Researcher: The target is the copper chaperone PCu(A)C from Gammaproteobacteria, with this sequence: MKLKQMRLLLLSVVFFLSSCSNSNDSQIMITDINIIQPLPGKSISAGYFTLTNNTESLIEITKITSPDFESIQIHDSVLDEGIVKMQRIDSLQIKAKSRLVLENGGKHLMLIDKKNSSEMISLNFYEEEKLLISLKTNLTLRSK

The starting design is a 63-residue minibinder: MSKVVEELKELLKKNAKAEKGDDGEFEFEFSDELQKKLKKLNKKELKEFWQLFEQMMFDFMNQ

In silico complex, binder last:
């Protein structure tokens, strides 16, 4: 085998490895997002959504940020025998090939102290330092 | 917001017992009256109540 033919074979192998990496980026999704406007005279929004993890690995959302809010916290509500326990939690964990639903009376976001009057908001979801999802949504108005 | 949920908002303000934990935990005991009224809510009304309750309690926890 000539030296030039060995170089072509090595390039072919590298090309195969590169093409395997592109299928995982679209497998983490947020759907049914609903960020509720604050109560009259208040500045706190509640947030709900479905997170779908179609990857082969556990996903841990450790930080959620927005330029539109001073801070965003992850909370959990648990009702047991007439007692509601509400607590801040450090992360959202979504098992491989699983779905996590943030819903009323369960896990949810508290979006704290909106910085502007815009109804359009941006949200950024992180695993440690890695940005996983960036999205924009409108505040949901309370229905009459 | 549903009229019945508006009435529950006032009941929550008057009859709610709340205890703050040292670590930012919060326990809220629903009175028997509140629990009975919650069981009569339809799905839409219950969703509205939980949204209201979670936002009100977070405001309380931040004071």

How does it sit?

Modeller: All structures and outcomes here are computed predictions, not assay measurements. The binder's second strand pairs with a target strand, F26 and F28 making backbone hydrogen bonds to target M86 and V84. Its third helix lays W50, F53, M57 and F58 against a largely hydrophobic surface that includes target I44, L79, V84, M86 and M110.

Researcher: What does mutating the binder to F28G/F30L/E54A do?

Modeller: F28 pairs with target V84, and loop residue F30 touches V84 and bonds to target G82. E54, in the third helix, hydrogen-bonds to target Y48 and G105 and rests against M86 and H108. The variant scores below the starting design and cannot be placed reliably. Glycine may loosen the strand, but the mutations' effects cannot be separated.

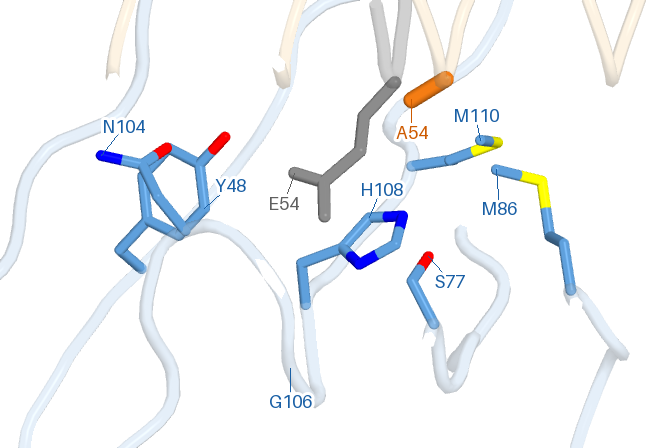
E54A, with the old side chain gray, the new one orange, and target residues including Y48, M86 and H108 blue. Throughout, dashed lines are the polar contacts of just the one model drawn; a bond that most other predictions lack is treated as absent in the text.

Researcher: And E54A alone?

Modeller: This removes the carboxylate that bonds to target Y48 and G105. Predicted affinity is lower, again with no dependable pose, so the starting design stays. Its placement seems to rely on that glutamate.

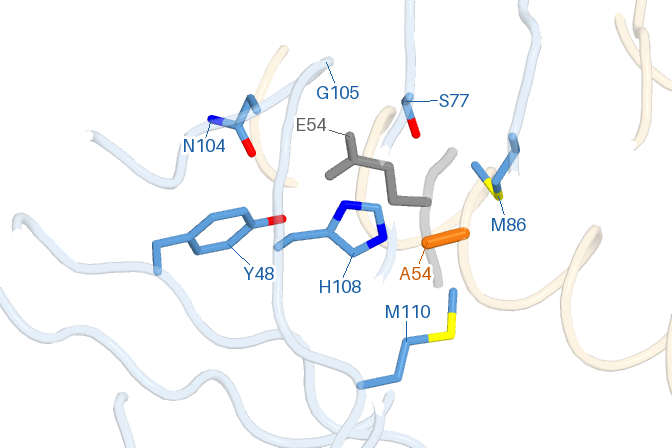
E54A beside target Y48, M86, G105 and H108.

Researcher: What about Q35M/F58L?

Modeller: Q35, in the second helix, grazes target G82, while F58 contacts target I44, Q73, H75, M110 and I112. The modelled interface improves, making this the best design so far. M35 lies against target L79 and G82, and L58 against target I44, S45 and A46. The binder shifts, bringing F30 to target L79, and Q51 and E54 to target N104. Added hydrophobic contact at 35 or reduced bulk at 58 could be responsible.

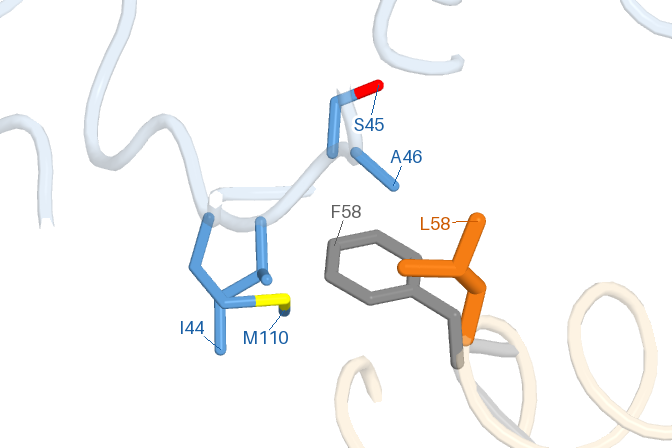
F58L near target I44, S45 and A46, with the old binder laid onto the new pose.

Researcher: With those kept, how does F28Y fare?

Modeller: F28 holds target V84 through its backbone. Predicted affinity is about the same, and the mutation is not kept. Y28 makes the same bond, so the added hydroxyl probably offers the target little.

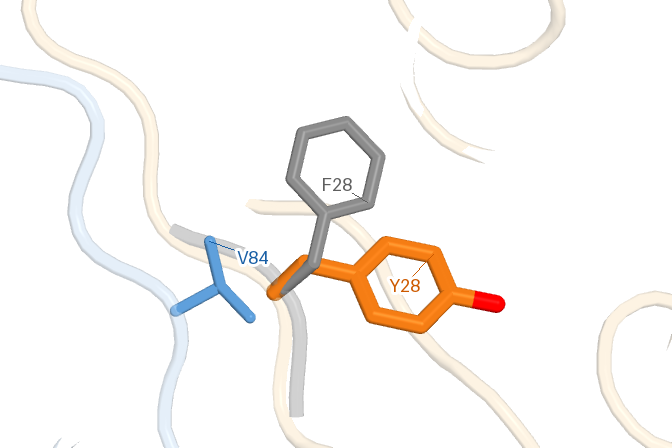
F28Y beside target V84.

Researcher: What happens with E27D/N62M?

Modeller: E27, on the second strand, lies against target I83 and K85. N62, ending the third helix, contacts target K42 and hydrogen-bonds to the backbone of S43 and I44. The variant underperforms in silico and is dropped. D27 forms a salt bridge with target K85 and M62 touches target I44 and I112, but the pose shifts and binder D59 loses its salt bridge to target R142. Methionine cannot replace the amide's hydrogen bonds, which may contribute.

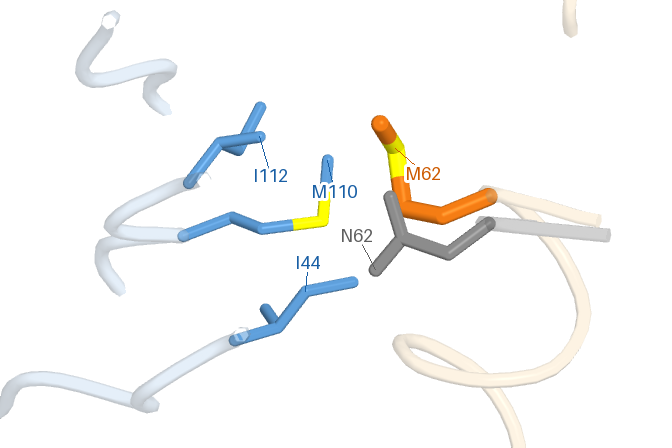
N62M near target I44, M110 and I112, with the old binder laid onto the new pose.

Researcher: And F26D?

Modeller: F26 both pairs with target M86 and rests against it. The modelled interface deteriorates, so phenylalanine stays. D26 keeps the backbone bond but loses the packing, probably because a short, charged side chain is a poor partner for methionine.

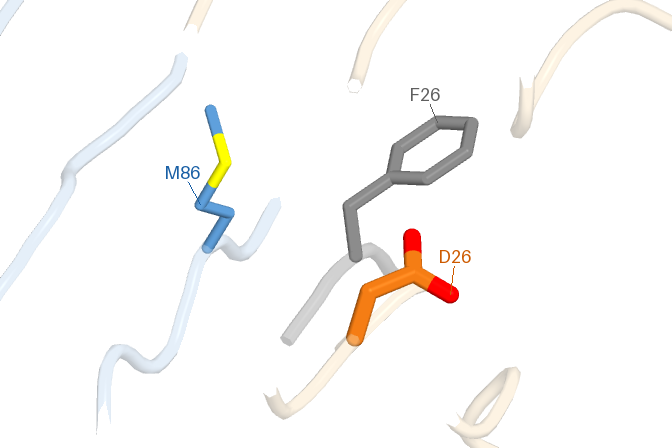
F26D beside target M86.

Researcher: What does E54A do in the best design so far?

Modeller: Here E54 hydrogen-bonds to target Y48, N104 and G105. The variant is expected to be a stronger binder and is carried forward. A54 simply touches target N104. In the pose that came with Q35M/F58L, stripping water from the glutamate may cost more than its bonds repay, whereas the starting pose apparently needed them.

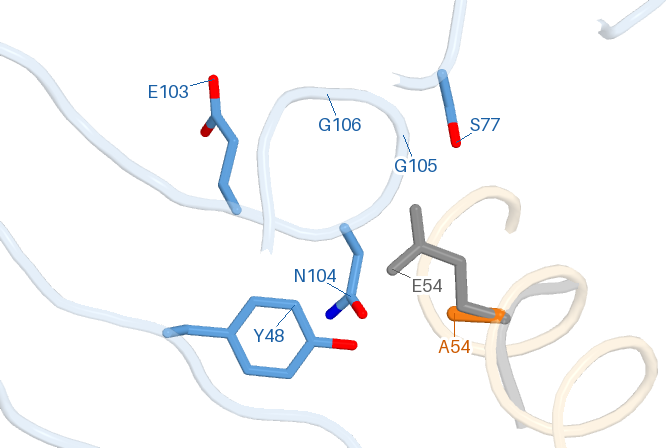
E54A beside target Y48, N104 and G105.

Researcher: How about G24N/F28V/Q51T?

Modeller: G24, in the loop before the second strand, brushes target H75 and M86. F28 pairs with target V84, and Q51, in the third helix, just reaches target N104. This scores above the best design so far and replaces it. N24 hydrogen-bonds to target Q73 and T51 to target N104, while V28 keeps the pairing. Binder D23 gains a salt bridge to target R88 and a backbone bond to H75. The polar contacts and valine's preference for strands may all help, though none is isolated.

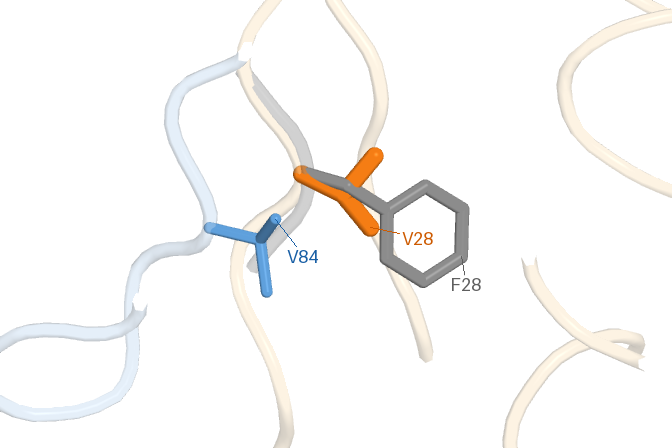
F28V beside target V84.

Researcher: What comes of E27L/F30M?

Modeller: E27 touches target I83 and K85, and F30 covers target L79 and V84. Predicted affinity is far lower, and neither mutation is kept. L27 retains its neighbours, but M30 loses target L79, and binder D23 loses its bond to target H75. Removing a negative charge beside the target's lysine, losing the ring, or both could explain it.

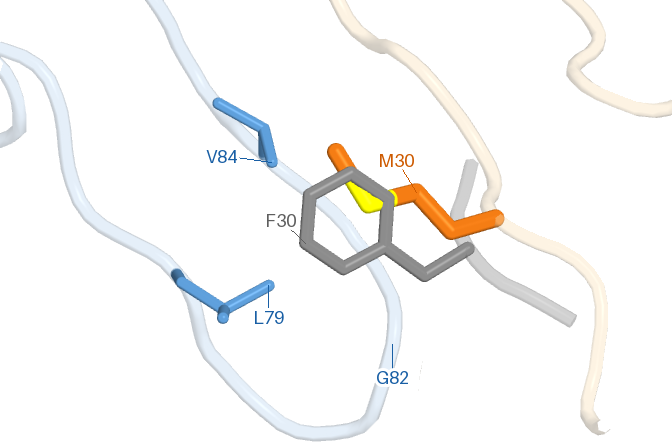
F30M beside target L79, G82 and V84.

Researcher: And Q55E?

Modeller: Q55, in the third helix, hydrogen-bonds to target S143 and, through its backbone, to target R142. The variant scores about level and is not adopted. E55 only skims R142, which suggests those bonds add little overall.

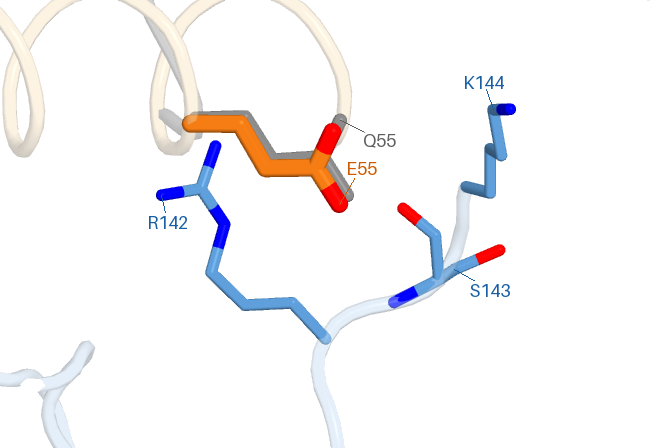
Q55E beside target R142, S143 and K144.

Researcher: What about the pair F26V/Q55E?

Modeller: F26 sits against target M86, and Q55 bonds to target R142 and S143. The pair outperforms the best design so far in silico and takes its place. V26 keeps both pairing and packing with M86, which binder M57 now touches too, and E55 keeps the backbone bond to R142. Since Q55E alone is neutral, valine probably makes the difference, at least alongside E55. Its compact hydrophobic side chain may let the helix settle closer.

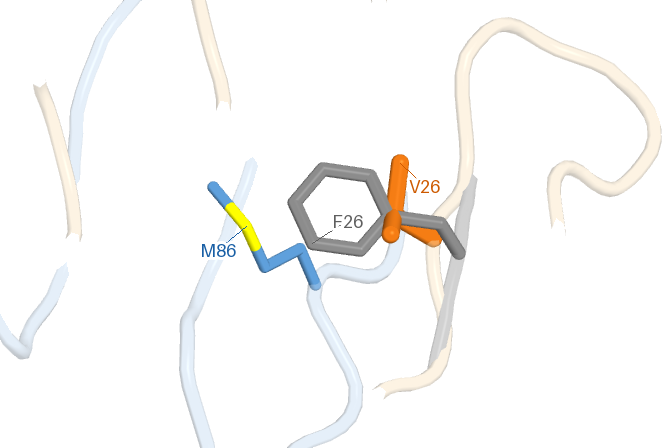
F26V beside target M86.

Researcher: How does K13Q/V26I/M56V fare?

Modeller: V26 contacts target M86, while K13 in the first helix and M56 in the third have no lasting target contact. The modelled interface deteriorates sharply, so the variant is discarded. I26 keeps the M86 contacts, but binder D23 loses target R88 and binder F30 loses target L79. Extra bulk at 26 or changes within the binder's fold might displace those loops.

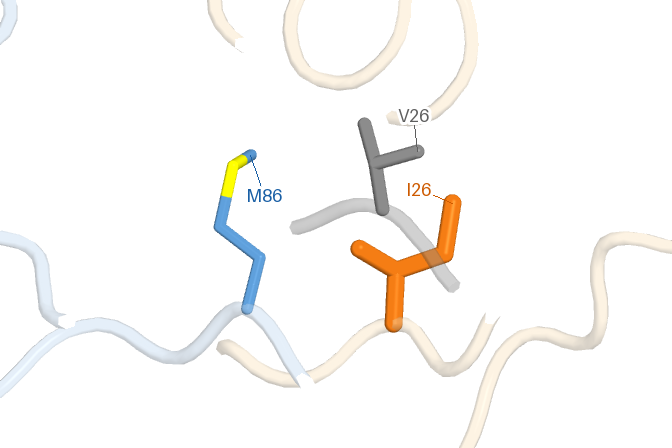
V26I beside target M86.

Researcher: And D22S/F30L?

Modeller: D22, on the first strand, makes no steady contact, and F30 lies on target L79 and V84. Predicted affinity is essentially unchanged, so neither is adopted. L30 keeps the backbone bond to target G82 and touches G82 and V84, perhaps offsetting the contact with L79 that both it and binder W50 lose.

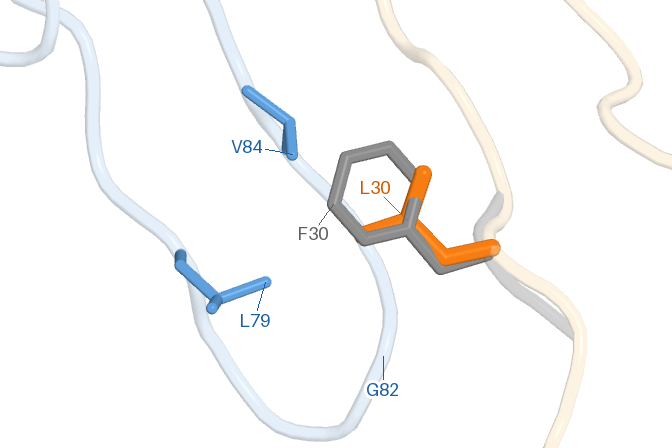
F30L beside target L79, G82 and V84.

Researcher: What does E25I do?

Modeller: E25, on the second strand, rests against target Q87 and hydrogen-bonds to the backbone of target R88. This is expected to be a much weaker binder, so glutamate stays. I25 touches target K85 instead, while binder D23 and N24 lose target R88 and Q73. The glutamate probably anchors that loop through a bond that isoleucine's side chain cannot make.

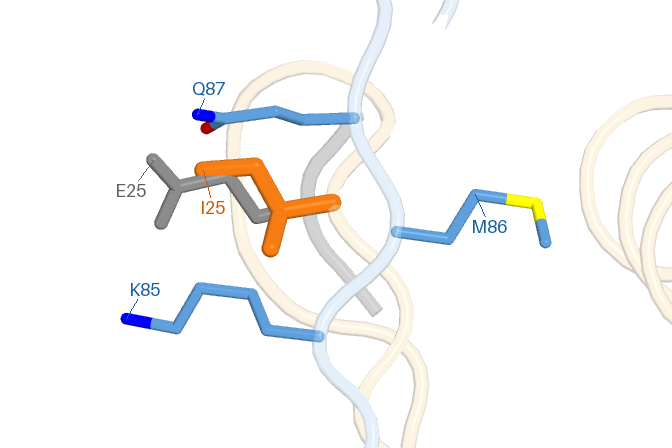
E25I near target K85, M86 and Q87, with the old binder laid onto the new pose.

Researcher: What about V26I/F30L/F60K?

Modeller: V26 contacts target M86, F30 covers target L79 and V84, and F60, in the third helix, has no regular target partner. The variant scores below the best design so far and is set aside. L30 loses L79, but the contacts otherwise change too little to explain the result. Isoleucine may fit less well, or lysine may disturb the binder's own packing.

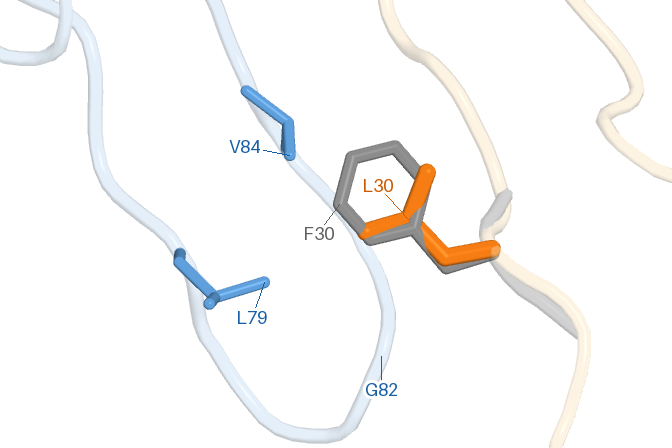
F30L with target L79, G82 and V84.

Researcher: And F30L alone?

Modeller: This replaces only the ring over target L79 and V84. It scores about the same, and F30 stays. L30 touches target G82 and V84 and keeps its backbone bond. Leucine seems adequate, which points to V26I, F60K or the combination as the cause of the previous decline.

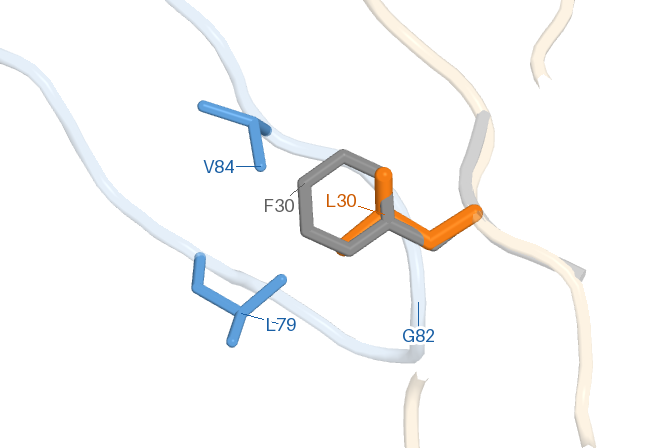
F30L near target L79, G82 and V84.

Researcher: Which design is best overall?

Modeller: The one carrying G24N/F26V/F28V/Q35M/Q51T/E54A/Q55E/F58L, whose predicted affinity is far higher than the starting design's. Its sequence is: MSKVVEELKELLKKNAKAEKGDDNEVEVEFSDELMKKLKKLNKKELKEFWTLFAEMMLDFMNQ

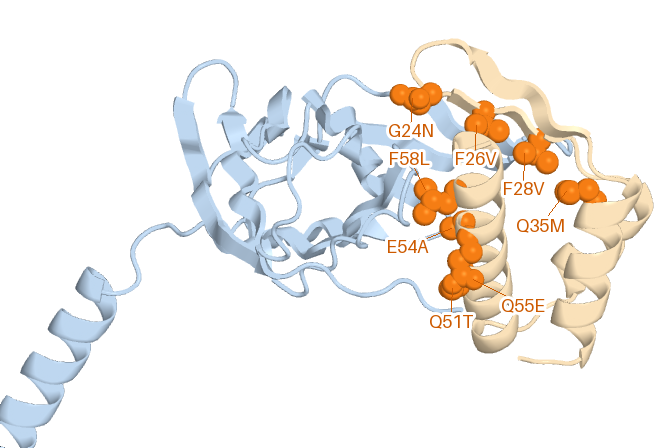
The final complex, with the target pale blue, the binder pale orange, and side chains that differ from the start as orange spheres.

Researcher: What does this target want from a binder?

Modeller: The predictions favor backbone pairing from binder positions 26, 28 and 30 to target M86, V84 and G82. Position 26 suits a compact hydrophobic residue such as valine, 28 tolerates valine or an aromatic ring, and 30 accepts phenylalanine or leucine. Binder M35, W50, F53, M57, L58 and M61 cover the hydrophobic surface formed by target I44, L79, V84, M86 and M110.

Around that surface, they favor polar anchors: binder D23 and E25 at target R88, N24 at target Q73, T51 at target N104, D59 at target R142, and N62 at target S43 and I44. Alanine is preferred at binder position 54, but only with Q35M/F58L in place. They disfavor aspartate at 26 and isoleucine at 25. Replacing binder E27 or N62, or introducing V26I or F30M, also warrants caution, although that evidence comes only from combined mutations.